# Substitutions in a helical minibinder against a Brevibacillus DUF3870 protein

The surface that the binder covered was mostly a face of β-strands and adjoining loops, largely hydrophobic, with charged residues around its rim. It belongs to the target, a DUF3870 domain-containing protein from Brevibacillus. All the complexes described here were modeled, so structures and binding outcomes alike are predictions rather than measurements.

Target sequence: MSRSNSLVMTAGFAEFPKDTSLHEVYRMIGCVMIVDKETETIHDISFTFVMELSNQFLANLLRGVSLRNGLDEVRKRLKESIKVPGVGAIQYAIQQAYDRYCELK

Starting binder: SEEEEMADDLAELASFVLEQLKHNKGNPELAKAAVEVMRRVVRKFDSEEMRRAFRRFLKKVRPIYKGDKDMLEFVDEYQ

The predicted pose of the binder on its target:
Amino acid sequence: MSRSNSLVMTAGFAEFPKDTSLHEVYRMIGCVMIVDKETETIHDISFTFVMELSNQFLANLLRGVSLRNGLDEVRKRLKESIKVPGVGAIQYAIQQAYDRYCELK
Amino acid sequence: SEEEEMADDLAELASFVLEQLKHNKGNPELAKAAVEVMRRVVRKFDSEEMRRAFRRFLKKVRPIYKGDKDMLEFVDEYQ
Repeated sequence: MSRSNSLVMTAGFAEFPKDTSLHEVYRMIGCVMIVDKETETIHDISFTFVMELSNQFLANLLRGVSLRNGLDEVRKRLKESIKVPGVGAIQYAIQQAYDRYCELK
Repeated sequence: SEEEEMADDLAELASFVLEQLKHNKGNPELAKAAVEVMRRVVRKFDSEEMRRAFRRFLKKVRPIYKGDKDMLEFVDEYQ
């Protein structure tokens, strides 16, 4: 278990494309990402306004992923496992959270 | 400080969430999901600043759902 003093919380946001049902229901998605800065791995990640089952799936998919090569592994896992409209907004929200992490480290 | 920066990030997320809740008032399940995300984050950090930010968020959620007993009871469980 990672020490709490090695953990950093960041957030990012994205708007769903206007021509999707996700935009009609949610408009935007927020991402909160907790990074272990000693190992540079995703300790935990959660999304606002995503159904709880989908949120748990995404968290389990991405927990433990290394950020040492940026978001390459995150993008790979999302592309392989997520076949829904709006995945681009999810990726953008994660990118914003990652950029914030880079500013804070 | 690192604690203040993380609490500022939580406050920014809270402001985003509050705006979205005002836009989607008719869907209290989205509100519950958002509150649970915020609580999960606060639980990961043993920080009074984070707990204060969360409580301020909850105080702002309540007036959005004025008259919704289920939602108000849900919010009160976290105070």

The 79-residue binder laid its first two helices across this face, with its Phe16 against the target's Phe13 and nearby strand residues, and its Phe45 against the target's Leu7, Met9 and Ile34. Each variant was built on and compared with the reference, the best design up to that point.

## Asn24Lys

The binder's Asn24, in helix 1, only grazed the target's Val25 and Tyr26. With lysine there, the binder was predicted to grip more loosely than the reference. The variant could not be placed reliably, so the cause remained unclear, and asparagine stayed.

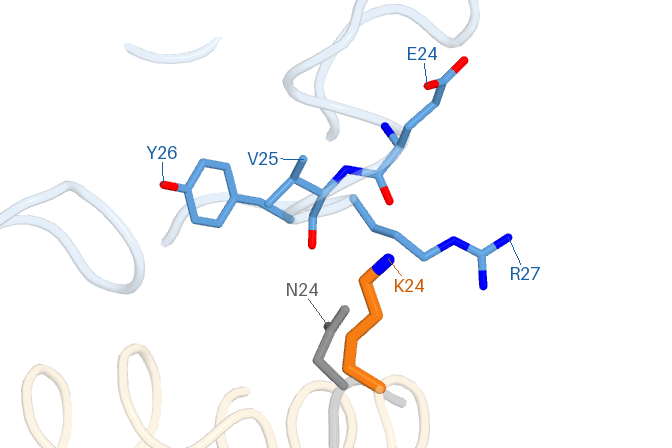
Asn24Lys laid onto the earlier pose near target Val25, Tyr26 and Arg27, with the old side chain gray, the new one orange and target residues blue. The close-ups each come from a single predicted structure, whose polar contacts are dashed; the text counts only contacts that most of the models share.

## Glu5Trp, Gln20Ile, His23Arg and Val37Thr

In helix 1, Glu5 brushed the target's Arg100 and Leu104, Gln20 rested on its Phe49, and His23 skimmed its Arg27. Val37, in helix 2, lay against the target's Ser46. Together the four substitutions diminished predicted binding and were discarded. No trustworthy pose emerged, and none could be blamed individually.

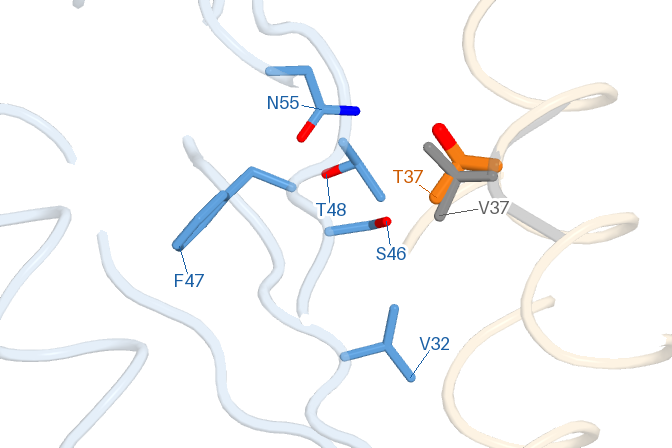
Val37Thr laid onto the earlier pose, near target Val32, Ser46 and Thr48.

## Asn24Asp

This substitution put a negative charge where Asn24 lightly touched the target's Val25 and Tyr26. Predicted affinity decreased, again without a dependable pose. Since both charges had fared worse, this position may prefer a neutral side chain, and asparagine was kept.

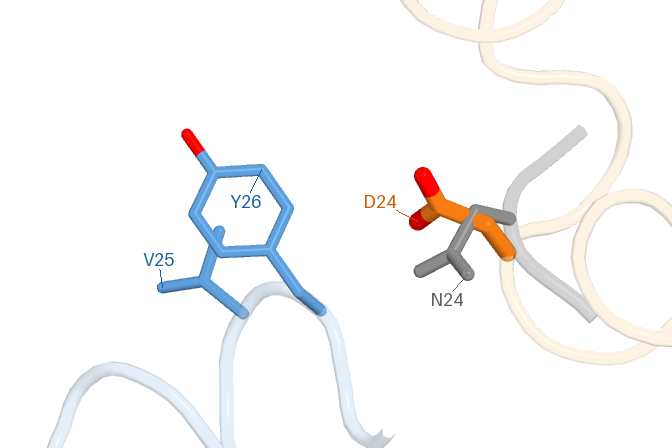
Asn24Asp beside target Val25 and Tyr26.

## Glu12Arg and Ala34Leu

Glu12 in helix 1 leaned on the target's Phe13, and Ala34 in helix 2 on its Phe49. With both replaced, the binder was expected to hold about as tightly as the reference, which stayed in place. The pose was too uncertain to show how either side chain was accommodated.

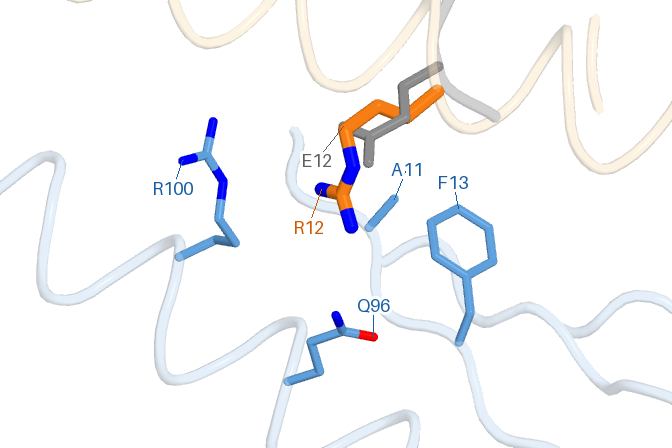
Glu12Arg near target Phe13, Gln96 and Arg100.

## Leu30Val

Leu30, in helix 2, sat against the target's Tyr26 and Phe49. Shortening it to valine weakened modeled binding, so leucine remained. There was no reliable pose, but valine has less reach and suits a helix less well, and either could have mattered.

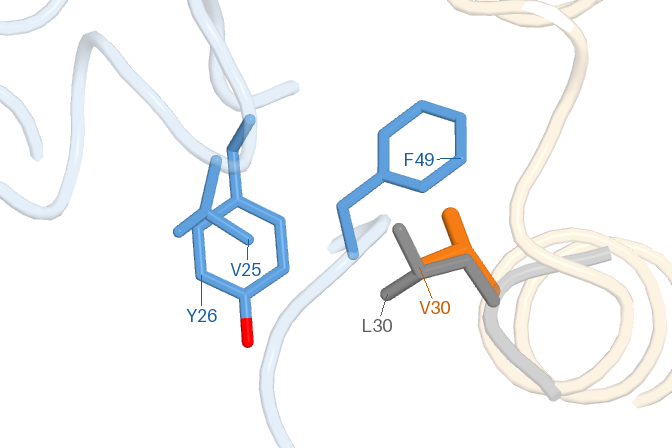
Leu30Val laid onto the earlier pose, near target Tyr26 and Phe49.

## Glu2Leu, Ala33Gly, Val37Met and Lys44Ile

Glu2, at the start of helix 1, formed a salt bridge with the target's Lys37. In helix 2, Ala33 had no lasting contact, Val37 met the target's Ser46, and Lys44 lay along the target's Ile34 and His43 while pairing with its Asp44. Predicted affinity increased greatly, and this variant became the reference.

Leu2 settled against the target's Val8 and Leu104, and Met37 spanned its Val32, Ser46 and Thr48. Gly33 made no lasting contact, while Ile44 just reached the target's Leu7 and Ile34. The binder's Glu5 also gained a salt bridge to target Arg100. Broader nonpolar coverage probably outweighed the two exposed ion pairs that were lost, though the credit belonged to the set.

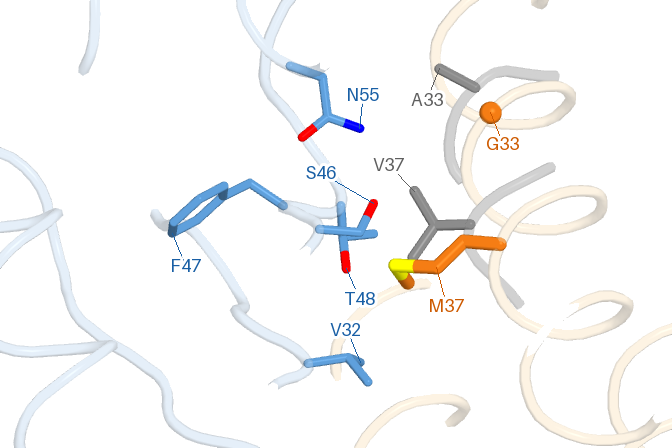
Val37Met and Ala33Gly, with target Val32, Ser46 and Thr48.

## Leu2Arg and Glu5Leu

Leu2 now touched the target's Val8 and Leu104, and Glu5 touched its Leu104 and paired with its Arg100. With both substituted, the binder was predicted to grip far more loosely, and the pair was dropped.

Arg2 hydrogen-bonded to the backbone of target Asn5 but sat near the like charge of target Lys37, while Leu5 found no stable partner. The binder's Met6 and Glu12 also lost nonpolar contacts. Repulsion and the lost salt bridge may together have loosened this end of helix 1.

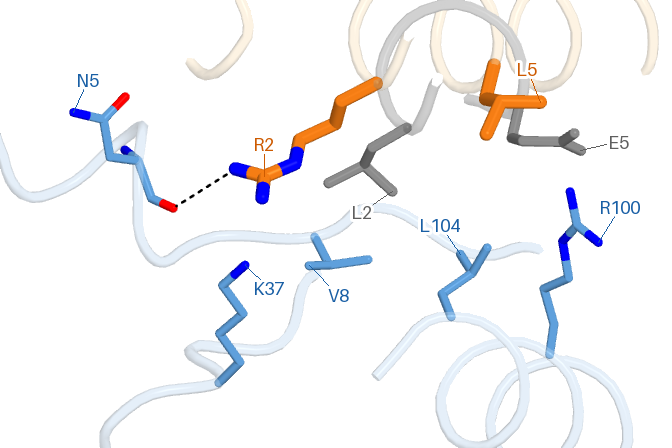
Leu2Arg and Glu5Leu, with target Asn5, Lys37, Arg100 and Leu104.

## Asp9Val

Asp9, in helix 1, lay against the target's Met9 and formed a salt bridge with its Arg100. Valine enhanced predicted binding and was carried forward.

Val9 nestled against the target's Met9 and Thr10. The binder's Glu12 took over the pairing with target Arg100, which Glu5 also gave up. Binder Phe16 and Leu30 gained contact with target Thr48, although Leu2 lost its packing. Valine likely suited this strand surface because it spared the cost of stripping water from a carboxylate, while the arginine still had a partner.

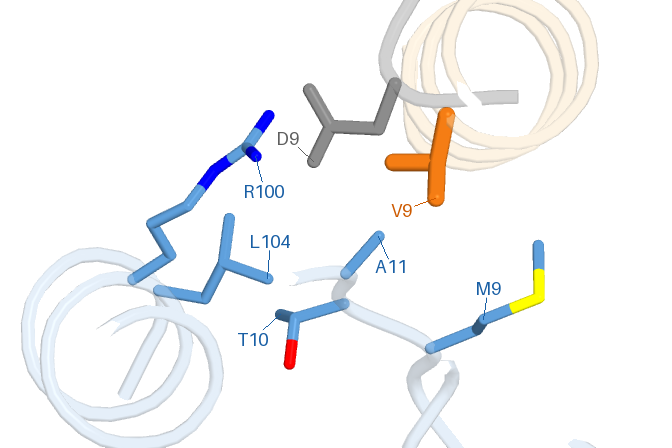
Asp9Val with target Met9, Thr10 and Arg100.

## Phe16Arg, Gln20Glu, Arg40Lys and Phe45Met

Phe16 contacted the target's Phe13, Met28, Ile29, Gly30 and Thr48, and Gln20 hydrogen-bonded to the backbone of its Tyr26 and Met28. Arg40, in helix 2, had no persistent partner. Phe45, in the following loop, covered the target's Leu7, Val8, Met9 and Ile34. Computed affinity decreased, leaving the reference unchanged.

Arg16 kept only target Phe13, and Met45 lost target Val8. Glu20 traded its backbone hydrogen bonds for a salt bridge with target Arg27, and Lys40 paired with target Asp44 but approached target Arg63. The new ion pairs apparently could not make up for the lost packing and hydrogen bonds.

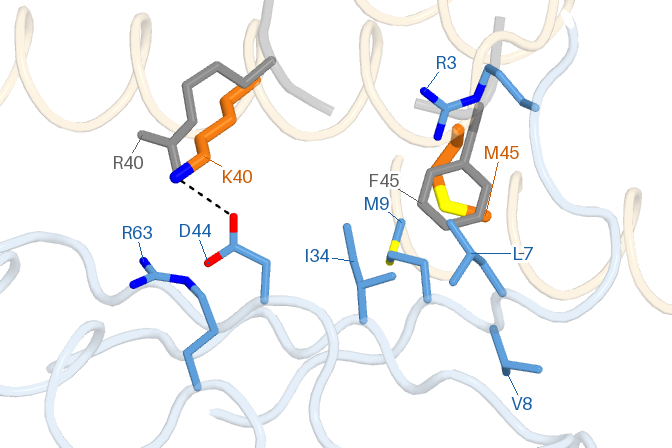
Phe45Met and Arg40Lys, with target Leu7, Met9, Ile34, Asp44 and Arg63.

## Glu12Trp and Val41Phe

Glu12 both touched the target's Phe13 and paired with its Arg100, while Val41 in helix 2 rested on its Met9. With two aromatic replacements, the modeled grip was much looser, and neither was kept.

Trp12 spread over the target's Ala11, Gly12 and Phe13, and Phe41 over its Met9, Val32 and Ile34. However, the salt bridge disappeared, and the binder's Met37 lost target Val32. Lost charge pairing, crowding or both may have outweighed the added contact.

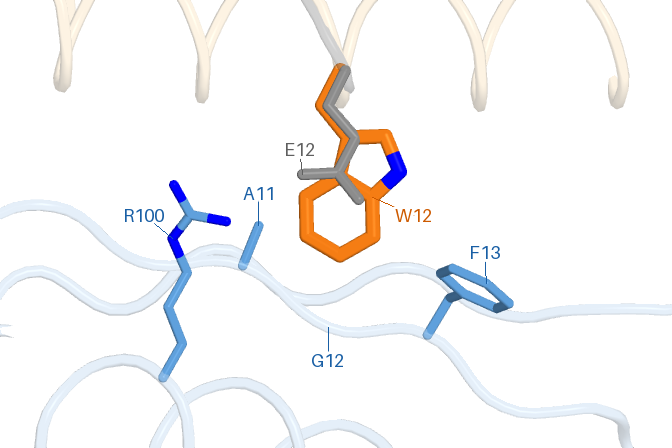
Glu12Trp with target Ala11, Gly12, Phe13 and Arg100.

## Glu12Lys, His23Leu, Arg40Phe and Val41Ala

Besides Glu12, with its links to target Phe13 and Arg100, this variant replaced His23, hydrogen-bonded to target Arg27, the unpartnered Arg40, and Val41 on target Met9. Predicted binding was sharply diminished, and the set was abandoned. No credible pose was found, though losing two polar interactions and shrinking a nonpolar side chain could all have contributed.

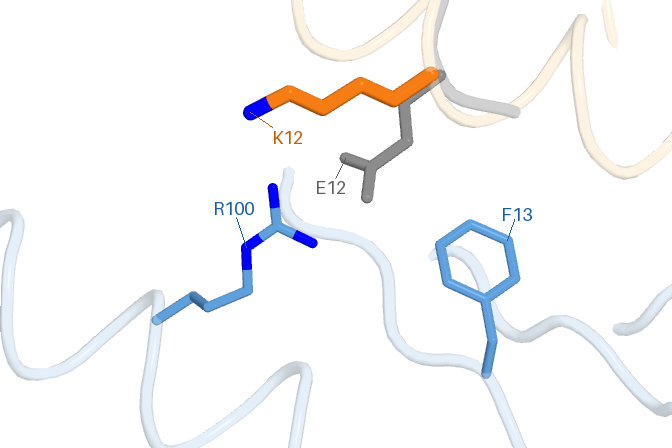
Glu12Lys laid onto the earlier pose, near target Phe13 and Arg100.

## Glu12Lys and Arg40Asn

Here the reversal of Glu12, the partner of target Arg100, came with only one other substitution, at the unengaged Arg40. Predicted affinity fell steeply, and the reference stood.

Lys12 put a positive charge beside target Arg100, and Asn40 remained unengaged. Several of the binder's contacts shifted from target Thr48 toward target Phe49. Repulsion replacing attraction was the likeliest cause. The earlier Glu12Arg variant may have been tolerated because Glu12 had not yet taken over that salt bridge from Asp9.

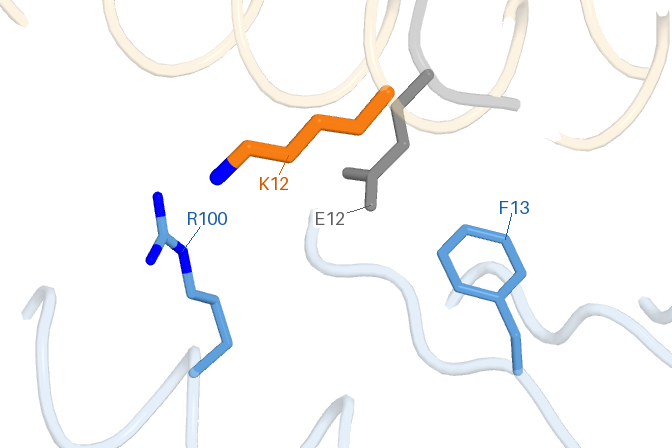
Glu12Lys beside target Phe13 and Arg100.

## Leu2Ile, Glu12Tyr, Phe16Val and Met50Phe

Leu2 by now only skimmed the target's Leu7 and Val8, and Met50 in helix 3 its Met9. Glu12 paired with target Arg100, and Phe16 covered the patch around target Phe13 and Gly30. With all four replaced, the binder was expected to hold far less tightly, and none was retained.

Ile2 brushed target Leu104 and Phe50 leaned on target Met9. Tyr12 kept target Phe13 but could form no salt bridge, and Val16 scarcely reached target Gly30. These last two losses probably dominated.

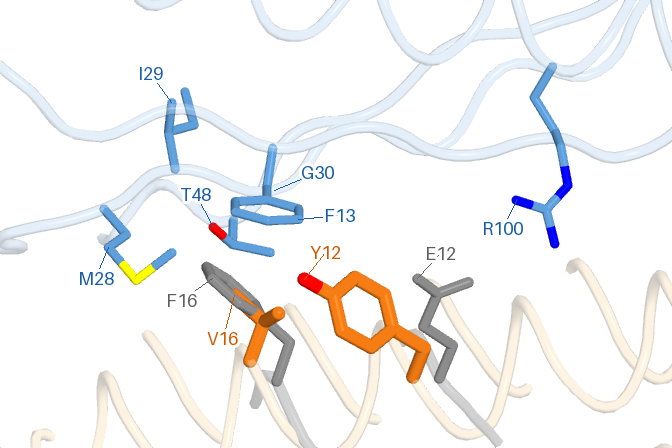
Phe16Val and Glu12Tyr, with target Phe13, Met28, Gly30 and Arg100.

## Glu5Gln and Glu29Leu

Glu5, no longer in a salt bridge, grazed the target's Leu104, and Glu29 in helix 2 grazed its Val50. The pair enhanced modeled binding and gave a new reference.

Gln5 was as lightly engaged as before, whereas Leu29 sat snugly against target Val50. A leucine in place of a carboxylate beside this nonpolar loop residue was the more evident explanation, although neither substitution was tried alone.

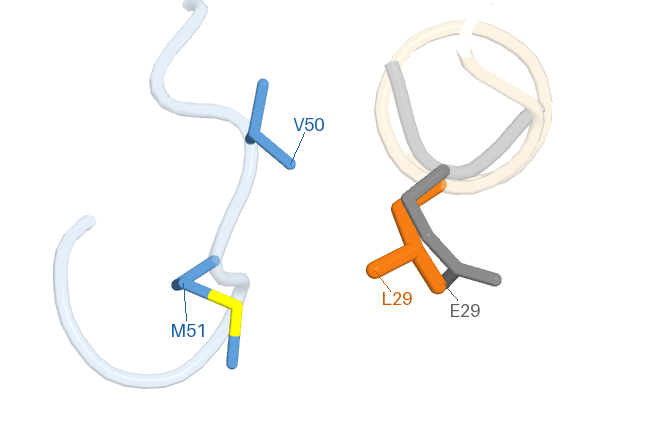
Glu29Leu with target Val50 and Met51.

## Phe16Tyr

This substitution added a single hydroxyl to the ring that lay against target Phe13, Met28, Ile29, Gly30 and Thr48. Predicted affinity decreased drastically, so phenylalanine stayed.

The binder shifted, and Tyr16 touched only the target's Ala11 and Phe13. The original site probably offered the hydroxyl neither room nor a hydrogen-bonding partner.

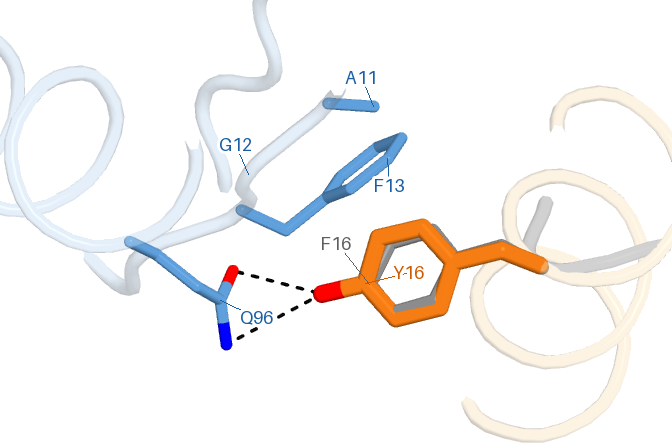
Phe16Tyr, with the old binder laid onto the new pose, near target Ala11 and Phe13.

## Asn27Leu

Asn27, in the loop between the first two helices, made glancing contact with the target's Val50. With leucine there, the predicted grip was far looser, and asparagine was retained.

Leu27 met target Arg27 in a shifted pose, while binder Met6, Leu13 and Phe16 each lost a strand contact. Asparagine often stabilizes turns and helix starts, so it may have been shaping the binder itself.

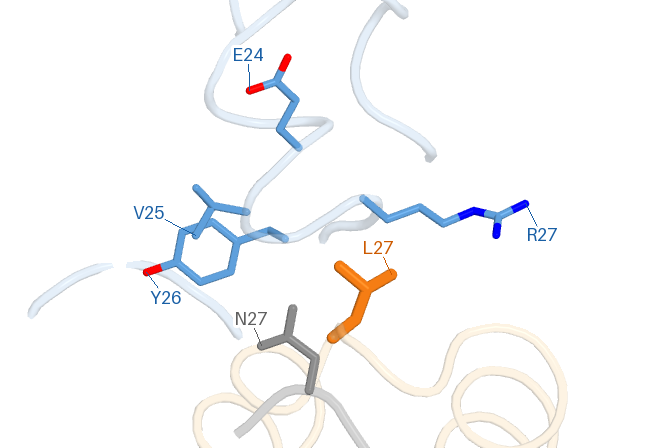
Asn27Leu, with the old binder laid onto the new pose, near target Tyr26 and Arg27.

## Arg40Lys and Phe45Leu

Arg40 still lacked a regular partner, and Phe45 covered the target's Leu7, Val8, Met9 and Ile34. These substitutions diminished computed binding and were not adopted.

Lys40 again paired with target Asp44 close to target Arg63, and Leu45 reached only the target's Leu7 and Met9. Like methionine, leucine seemed too small to replace the ring, but both came with Arg40Lys, which could share the blame.

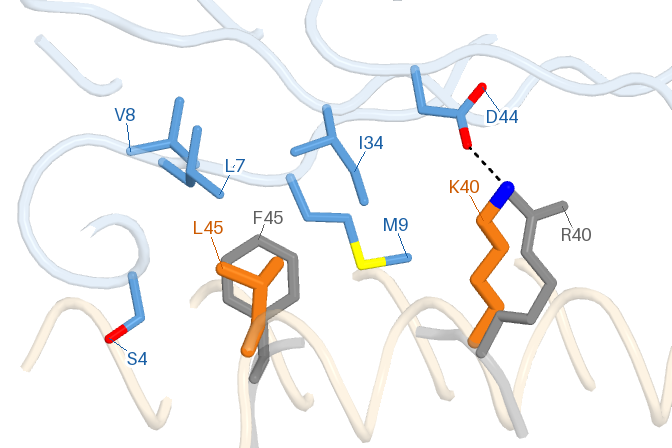
Phe45Leu and Arg40Lys, with target Leu7, Met9, Ile34 and Asp44.

## The resulting design and the target's preferences

The best design carried Glu2Leu, Glu5Gln, Asp9Val, Glu29Leu, Ala33Gly, Val37Met and Lys44Ile. It was predicted to bind far better than the starting binder, with a confidently modeled interface.

Final binder: SLEEQMADVLAELASFVLEQLKHNKGNPLLAKGAVEMMRRVVRIFDSEEMRRAFRRFLKKVRPIYKGDKDMLEFVDEYQ

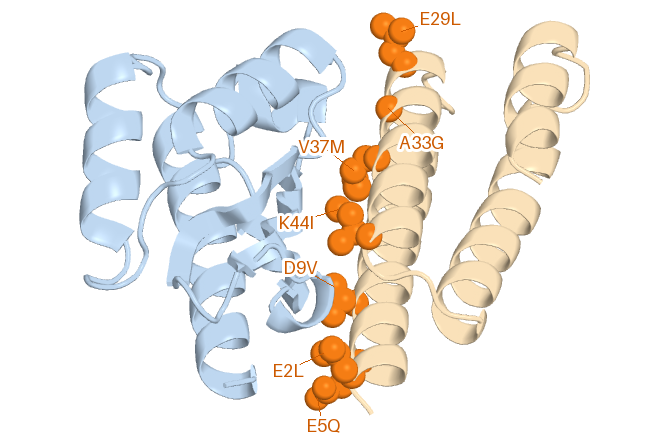
The whole final complex, with the target pale blue, the binder pale orange and side chains that differ from the start as orange spheres.

The predictions favored nonpolar coverage of the target's strands. Phenylalanine at binder position 16 suited the patch around target Phe13 and Gly30, and another at 45 covered target Leu7 to Met9 and Ile34. Between them, binder Met6, Val9 and Val41 surrounded target Met9, while Leu13 and Met37 met target Val32. Leucines at binder positions 29 and 30 extended this coverage to target Val50 and Thr48.

At the rim, the models favored an acid facing target Arg100, best supplied by binder Glu12, and kept Gln20 hydrogen-bonded to the target's backbone, with His23 against target Tyr26 and Arg27. They argued against positive charge near target Arg100 or Lys37, a hydroxyl, charge or small side chain at binder position 16, charge at 24, and leucine in place of the loop's Asn27. Neither extra bulk nor a new salt bridge was enough to improve predicted binding when established contacts were lost.